Antibody recognition of a helical surface on a DUF222 protein

The surface this antibody covers is largely helical, with an acidic stretch, several arginines, and patches of aliphatic and aromatic side chains. It belongs to a DUF222 domain-containing protein from Streptomycetaceae, and the sequence shown may be just one domain of that protein. The binder is an Fv, a pair of heavy and light variable domains.

Target sequence: MNLTEALDKAVAALKAPLEPTDREQGWTDDLRREIQEEISVHRSALRRHGPWLASYVRPRLGEWMAREGVQPGRLHAVVMDAQTRLADARA

Starting Fv: VH: EVQLVQSGAEVKKPGSSVKVSCKASGGIFILHEISWVRQAPGQGLEWMGGIRPVLDRINYAQKFQGRVTITADESTSTAYMELSSLRSEDTAVYYCARPGTLFTGEGTSWGQGTLVTVSS VL: NFMLTQPHSVSESPGKTVTISCTRSSGDIGDYRVYWYQQRPGSAPTTVIYRRKYRASGVPDRFSGSIDSSSNSASLTISGLKTEDEADYYCQSYDSDIGVAVFGGGTKLTVL

Every gain, loss and neutral result here, like every structure, is a computational estimate rather than a measurement. Antibody residues carry H: for the heavy chain or L: for the light chain, while target residues have no prefix. Numbering runs sequentially along each chain and follows no antibody scheme. Each variant is made from and compared with the reference, the best design so far.

In the starting model, heavy-chain loop CDR-H2 lies along the target from E37 to R48, CDR-H1 meets H49, W52 and L53, and CDR-H3 reaches E34, E38, L61 and W64. The light chain covers R23, D29, D30, R33 and E34, together with R67 and E68.

Variant 1. H:L102->F, in CDR-H3, is predicted to bind about as well as the starting design. The leucine rests against E34 and W64 and has a backbone hydrogen bond to E34. The larger ring leaves E34 and lies against R60, E63, W64 and R67, while H:I30 picks up A45. One set of contacts appears to substitute for the other, and the edit is not kept.

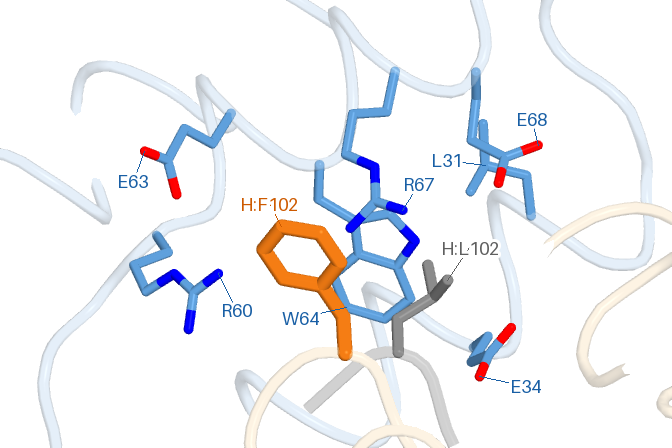
H:L102->F with E34, R60, E63, W64 and R67; in the close-ups the old side chain is gray, the new one orange and the target's residues blue. Here and below, any dashes link polar atoms that lie close in one sampled model; some don't hold up in repeat predictions, and the text doesn't count them.

Variant 2. The framework edit L:Y50->F leaves predicted binding essentially unchanged. Tyrosine only grazes W64 and R67, and phenylalanine, which lacks its hydroxyl, has no lasting contact with the target. The salt bridge from L:D31 to R23 also disappears, suggesting that neither it nor the hydroxyl contributes much. The reference stands.

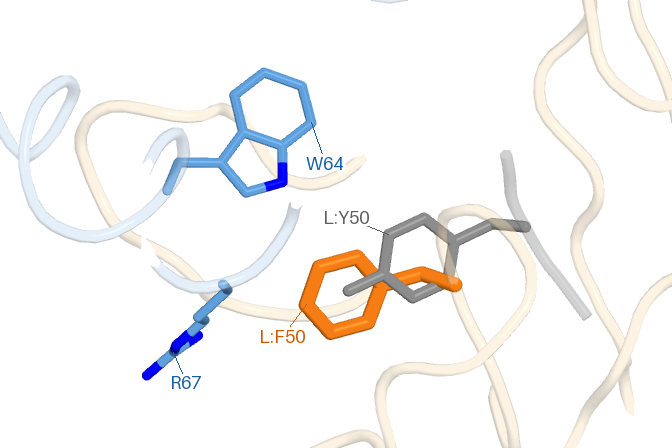
L:Y50->F with target residues W64 and R67.

Variant 3. With H:R57->N in CDR-H2, the antibody is predicted to bind worse. Arginine forms a salt bridge with E37, which the shorter, neutral asparagine scarcely reaches. Elsewhere, L:R33 gains packing against E34 as H:L102 loses it, and L:S96 adds a hydrogen bond to D30. The missing charge pair is the likeliest cause of the decline, and arginine stays.

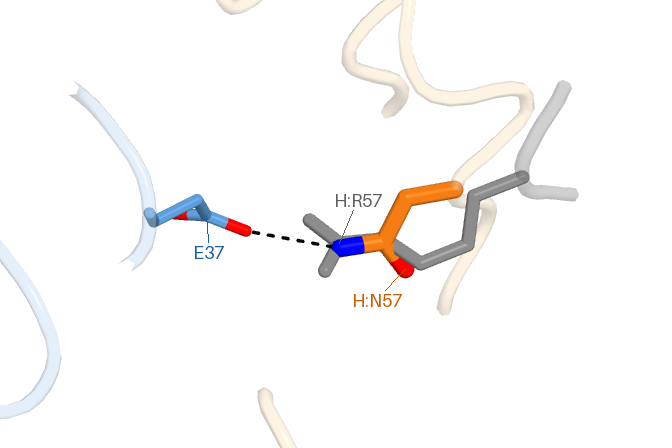
H:R57->N with target residue E37.

Variant 4. L:R33->D reverses a charge in CDR-L1, and the variant is predicted to bind worse. The arginine residue has a backbone hydrogen bond to D30; aspartate loses it and places a carboxylate close to both D30 and E34. Repulsion is a plausible explanation. The salt bridge from L:D97 to the target's R33 also goes, as does the packing of L:D31 against D29 and H:L102 against E34. The edit is dropped.

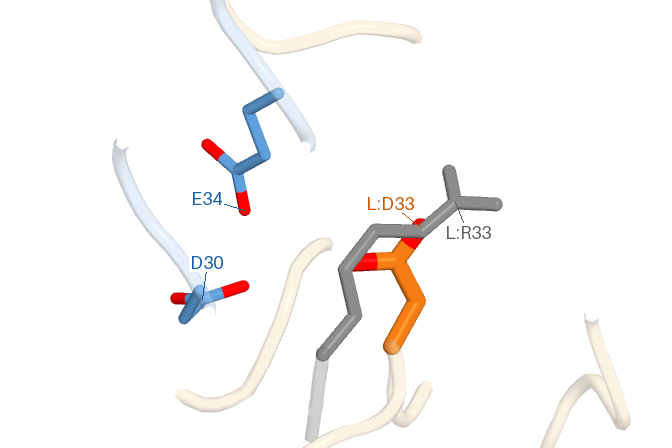
L:R33->D with target residues D30 and E34.

Variant 5. H:V54->D, in CDR-H2, is predicted to bind worse than the reference. Valine sits against V41, S44 and A45, with a backbone hydrogen bond to R48. The aspartate variant cannot be placed reliably on the target, so its contacts are unknown. A patch of small, uncharged side chains would probably do little to repay the cost of stripping water from a carboxylate. Valine is retained.

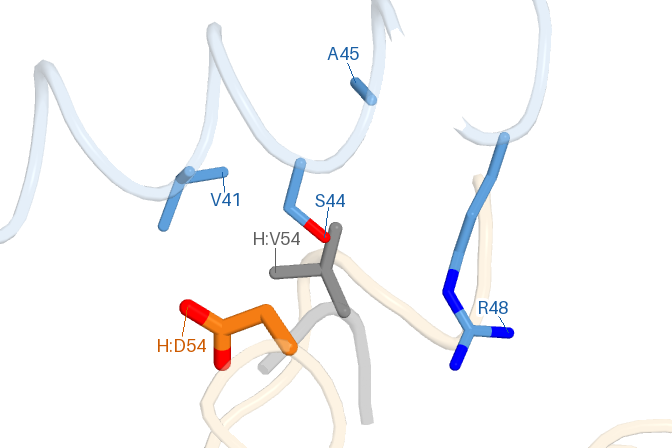
H:V54->D with target residues V41, S44, A45 and R48.

Variant 6. Predicted binding holds steady after H:L102->D in CDR-H3. Aspartate gives up leucine's hydrogen bond and packing at E34 and only brushes W64, while L:R33 settles against E34. Since an aliphatic, an aromatic and an acidic residue all fare alike here, this side chain seems to matter less than its contacts suggest. The reference is unchanged.

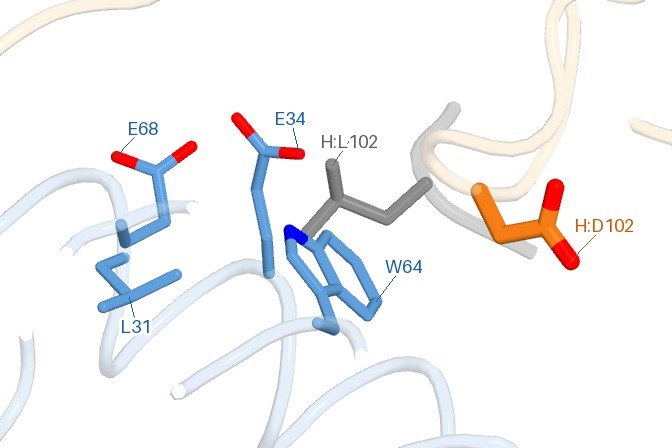
H:L102->D with target residues L31, E34, W64 and E68.

Variant 7. L:Y32->F removes a hydroxyl from CDR-L1 and is predicted to bind neither better nor worse. Both rings make only glancing contact with D30 and R33. The hydroxyl therefore appears dispensable in this setting, although the comparison says nothing about the ring itself. Tyrosine remains.

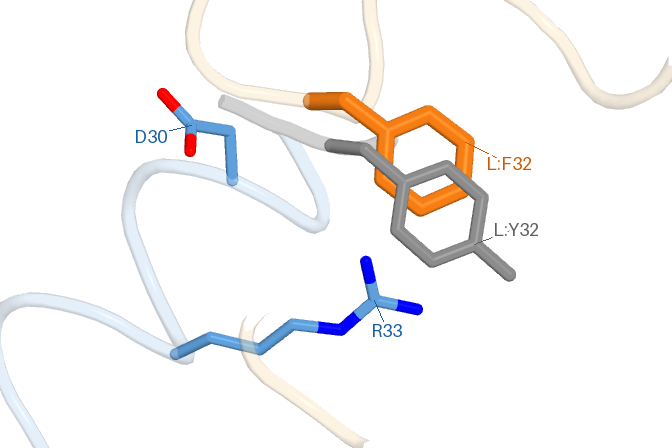
L:Y32->F with target residues D30 and R33.

Variant 8. In CDR-L2, L:Y54->S has no clear effect on predicted binding. Tyrosine lies against R67 and hydrogen-bonds to E68, whereas serine keeps no persistent contact. The heavy chain's contacts shift as well: H:L31 meets V57, and backbone hydrogen bonds form from H:V54 to S44 and H:L102 to R67, while some packing at A45, E34 and E38 is lost. These changes may offset one another. The edit is not adopted.

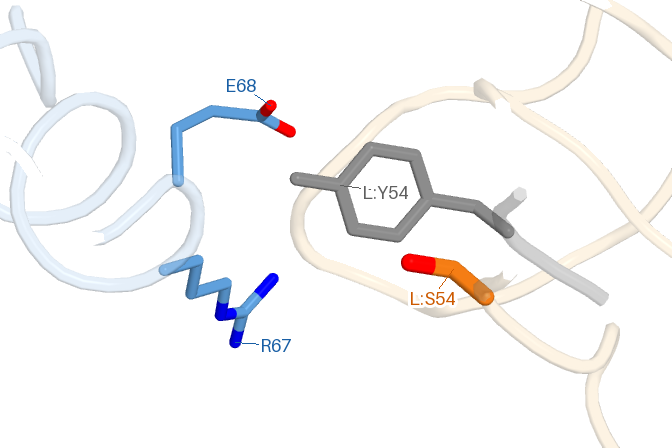
L:Y54->S with target residues R67 and E68.

Variant 9. The variant carrying H:D56->Y in CDR-H2 is predicted to bind much as the reference does. Aspartate's salt bridge with R48 gives way to a hydrogen bond and packing between tyrosine and the same arginine. Arginine offers a charge, hydrogen-bond donors and a flat surface, which may be why such different partners serve comparably. Aspartate stays.

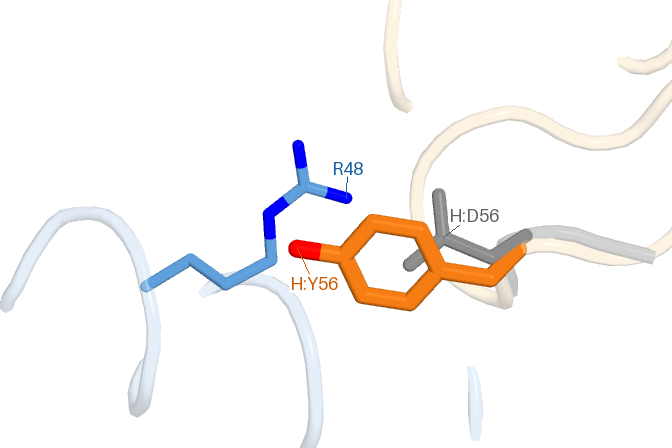
H:D56->Y with target residue R48.

Variant 10. H:V54->I, in CDR-H2, is predicted to bind better. Like valine, isoleucine touches V41, S44 and A45 and makes the backbone hydrogen bond to R48. Elsewhere, H:L31 reaches V57 and L:D31 hydrogen-bonds to the backbone of D29, while H:E74 loses its salt bridge with R48. The extra carbon may fill the small, largely nonpolar patch more fully, a reading consistent with aspartate's poorer showing, although the unchanged partners do not establish it. This variant becomes the reference.

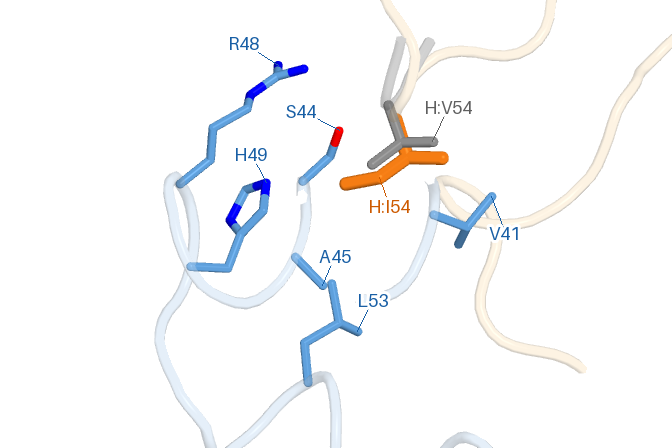
H:V54->I with target residues V41, S44, A45, R48, H49 and L53.

Variant 11. With L:R33->N in CDR-L1, the antibody is predicted to bind better. In the current reference, arginine lies against E34 and forms salt bridges with E34 and E37. Asparagine gives these up but keeps the backbone hydrogen bond to D30, fits against that residue and hydrogen-bonds to E34. L:Y32 also closes onto D30, although H:E33 now sits near the like charge of E37. A compact amide engaging both D30 and E34 apparently suits this site more than a long cation or an acid does. The edit joins H:V54->I in the reference.

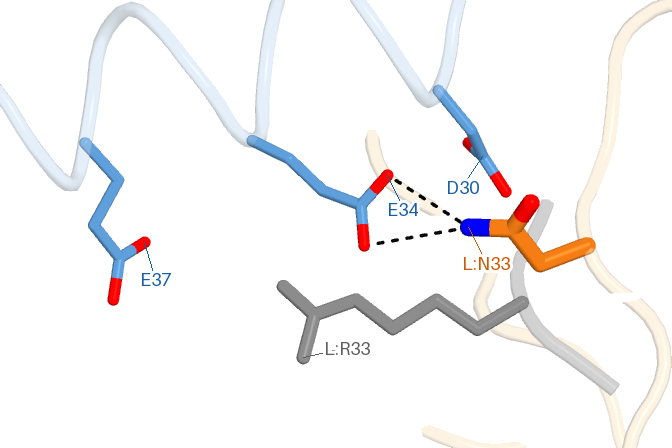
L:R33->N with target residues D30, E34 and E37.

Variant 12. H:L55->Y enlarges a CDR-H2 side chain and is predicted to bind far worse. Leucine lies across E37, S40 and V41. Tyrosine still touches S40 and V41 and adds hydrogen bonds to the backbone of E37 and V41, while H:L102 gains a backbone bond to W64. However, the hydrogen bonds from H:I54 to S44 and L:D31 to D29 are lost. The bulky ring may disturb the seating of the loop, but the contacts alone do not explain so large a decline. Leucine is kept.

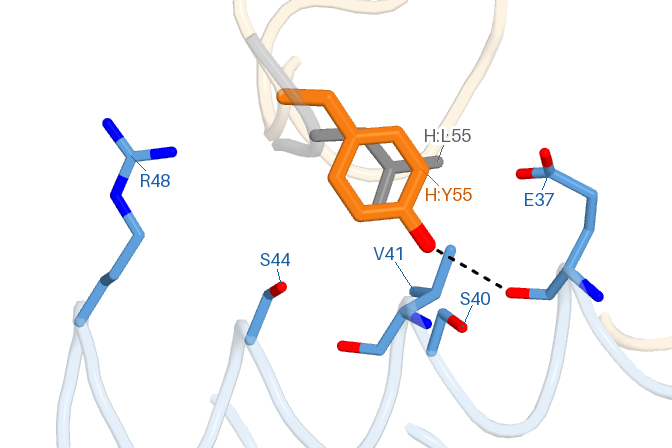
H:L55->Y with target residues E37, S40, V41, S44 and R48.

Variant 13. Shortening a CDR-H1 side chain by H:I30->V leaves predicted binding about level. Isoleucine leans on the target's H49, while valine only skims H49 and L53. That packing seems to be worth little, at least over a difference of one carbon. The reference keeps isoleucine.

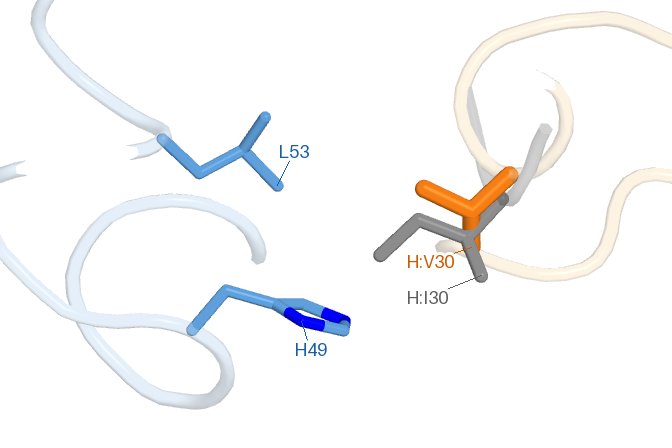
H:I30->V with target residues H49 and L53.

Variant 14. L:Y35->L, at the end of CDR-L1, is predicted to bind worse. Tyrosine has just a marginal contact with E34, and leucine has none that persists. In CDR-L3, however, L:S96 loses its hydrogen bond to D30 and L:D97 its salt bridge with R33, while in the heavy chain H:L31 gains contact with L53. The tyrosine may act indirectly, by supporting the neighbouring loop, and it stays in the reference.

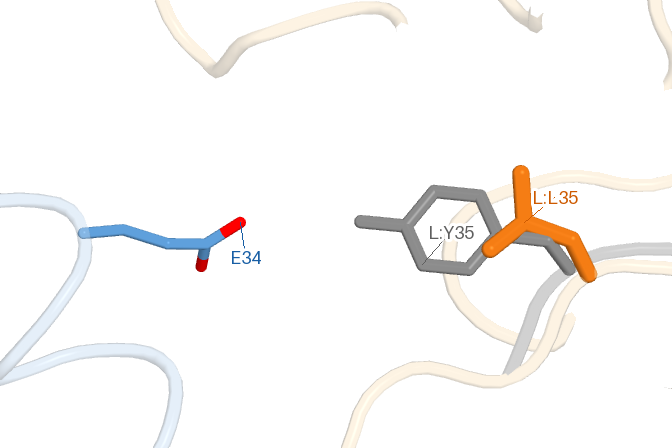
L:Y35->L with target residue E34.

Variant 15. After H:R57->L in CDR-H2, the design is predicted to bind worse. The salt bridge with E37 vanishes, and leucine finds no stable partner. H:E33 is no longer close to E37, but any relief of repulsion appears insufficient. A polar and a nonpolar replacement have now both fallen short, which points to arginine's charge and reach as the useful properties. The edit is set aside.

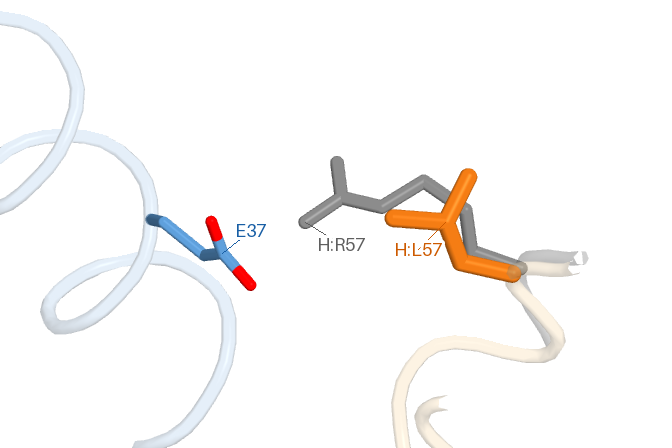
H:R57->L with target residue E37.

Variant 16. The CDR-L1 edit L:N33->S gives a variant predicted to bind worse. Serine keeps the backbone hydrogen bond to D30 and adds another to that residue, but lacks asparagine's packing there and its bond to E34. The contacts of L:Y32 with D30 and H:I54's backbone with S44 lapse, as does the hydrogen bond from L:D31 to D29. New backbone bonds from H:L102 to E34 and W64, and packing of L:Y50 against W64, do not compensate. Serine is probably too short to span both acids, and asparagine remains.

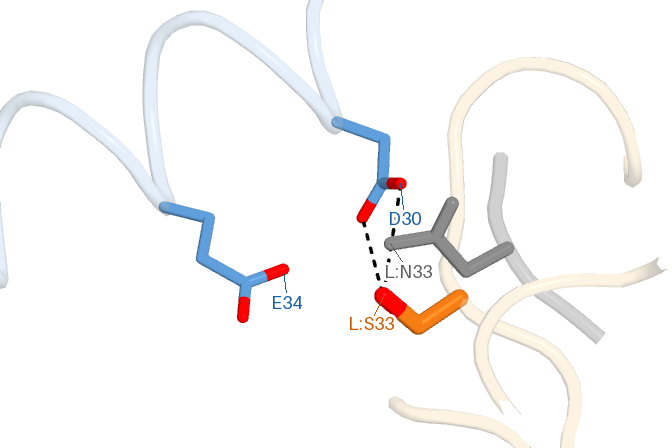
L:N33->S with target residues D30 and E34.

Variant 17. L:Y32->D, in CDR-L1, is predicted to bind far worse. In this reference the tyrosine rests on D30. Aspartate instead forms a salt bridge with the target's R33, and hydrogen bonds are lost from L:D31 to D29 and from both L:N33 and L:S96 to D30. Given the earlier tolerance of phenylalanine, the likely cause is loss of the ring, added negative charge beside D29 and D30, or both. The edit is not carried forward.

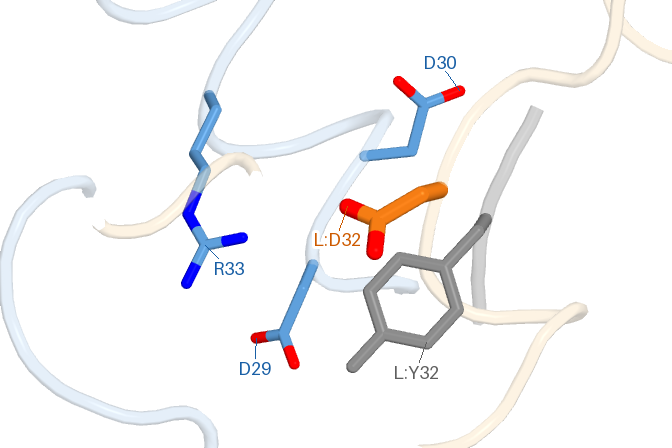
L:Y32->D with target residues D29, D30 and R33.

Variant 18. H:F103->W, in CDR-H3, makes no appreciable difference to predicted binding. Phenylalanine by now has only slight contact with E38 and R60. Tryptophan packs against E38 and W64, hydrogen-bonds to E38 and makes a backbone bond to R60, while L:Y50 gains a hydrogen bond to R67. Why these added contacts bring no benefit is unclear. The reference stands.

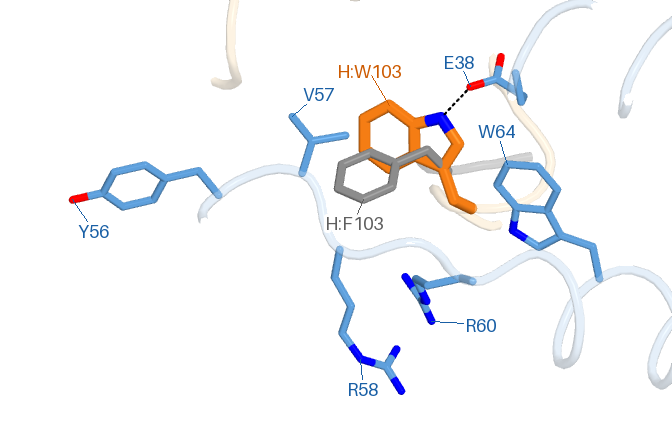
H:F103->W with target residues E38, Y56, V57, R58, R60 and W64.

The best design of the series is variant 11, which carries H:V54->I and L:R33->N. It is predicted to bind far better than the starting design, and its interface is modelled with moderate confidence.

Final Fv: VH: EVQLVQSGAEVKKPGSSVKVSCKASGGIFILHEISWVRQAPGQGLEWMGGIRPILDRINYAQKFQGRVTITADESTSTAYMELSSLRSEDTAVYYCARPGTLFTGEGTSWGQGTLVTVSS VL: NFMLTQPHSVSESPGKTVTISCTRSSGDIGDYNVYWYQQRPGSAPTTVIYRRKYRASGVPDRFSGSIDSSSNSASLTISGLKTEDEADYYCQSYDSDIGVAVFGGGTKLTVL

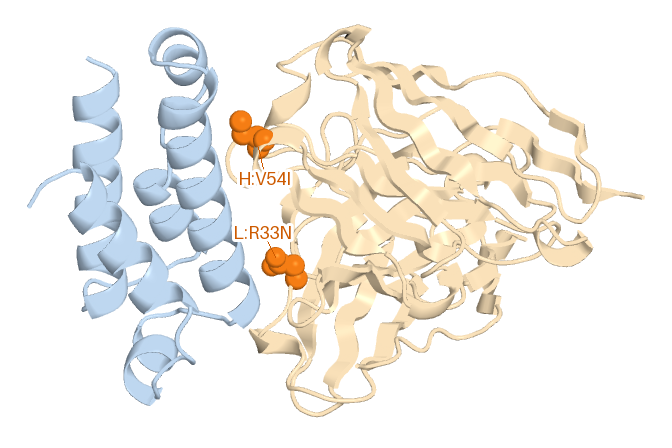
The whole final complex, with the target pale blue, the binder pale orange and the side chains that differ from the start shown as orange spheres.

On the helix from E37 to R48, the predictions favor aliphatic packing flanked by complementary charge. Isoleucine is preferred at H:54, against V41 and S44, and leucine at H:55, across E37, S40 and V41. Arginine at H:57 pairs with E37. H:R52 also bridges to E37 and E38 in the model, though no variant tests it. R48 accepts either aspartate or tyrosine at H:56.

Around D30 and E34, the predictions favor a close, neutral hydrogen-bonding fit. Asparagine at L:33 engages both acids and ranks above arginine and serine. An aromatic ring suits L:32, and tyrosine at L:35 appears to help L:S96 and L:D97 meet D30 and R33. There is more latitude at H:30, H:102, H:103, L:50 and L:54, at least for the edits tried.

The changes to avoid, by these predictions, are aspartate at H:54, L:32 or L:33, tyrosine at H:55, leucine at L:35, and loss of the arginine at H:57. A new salt bridge or hydrogen bond is no assurance of better predicted binding, particularly when the surrounding contacts with D29, D30 and S44 are lost along the way.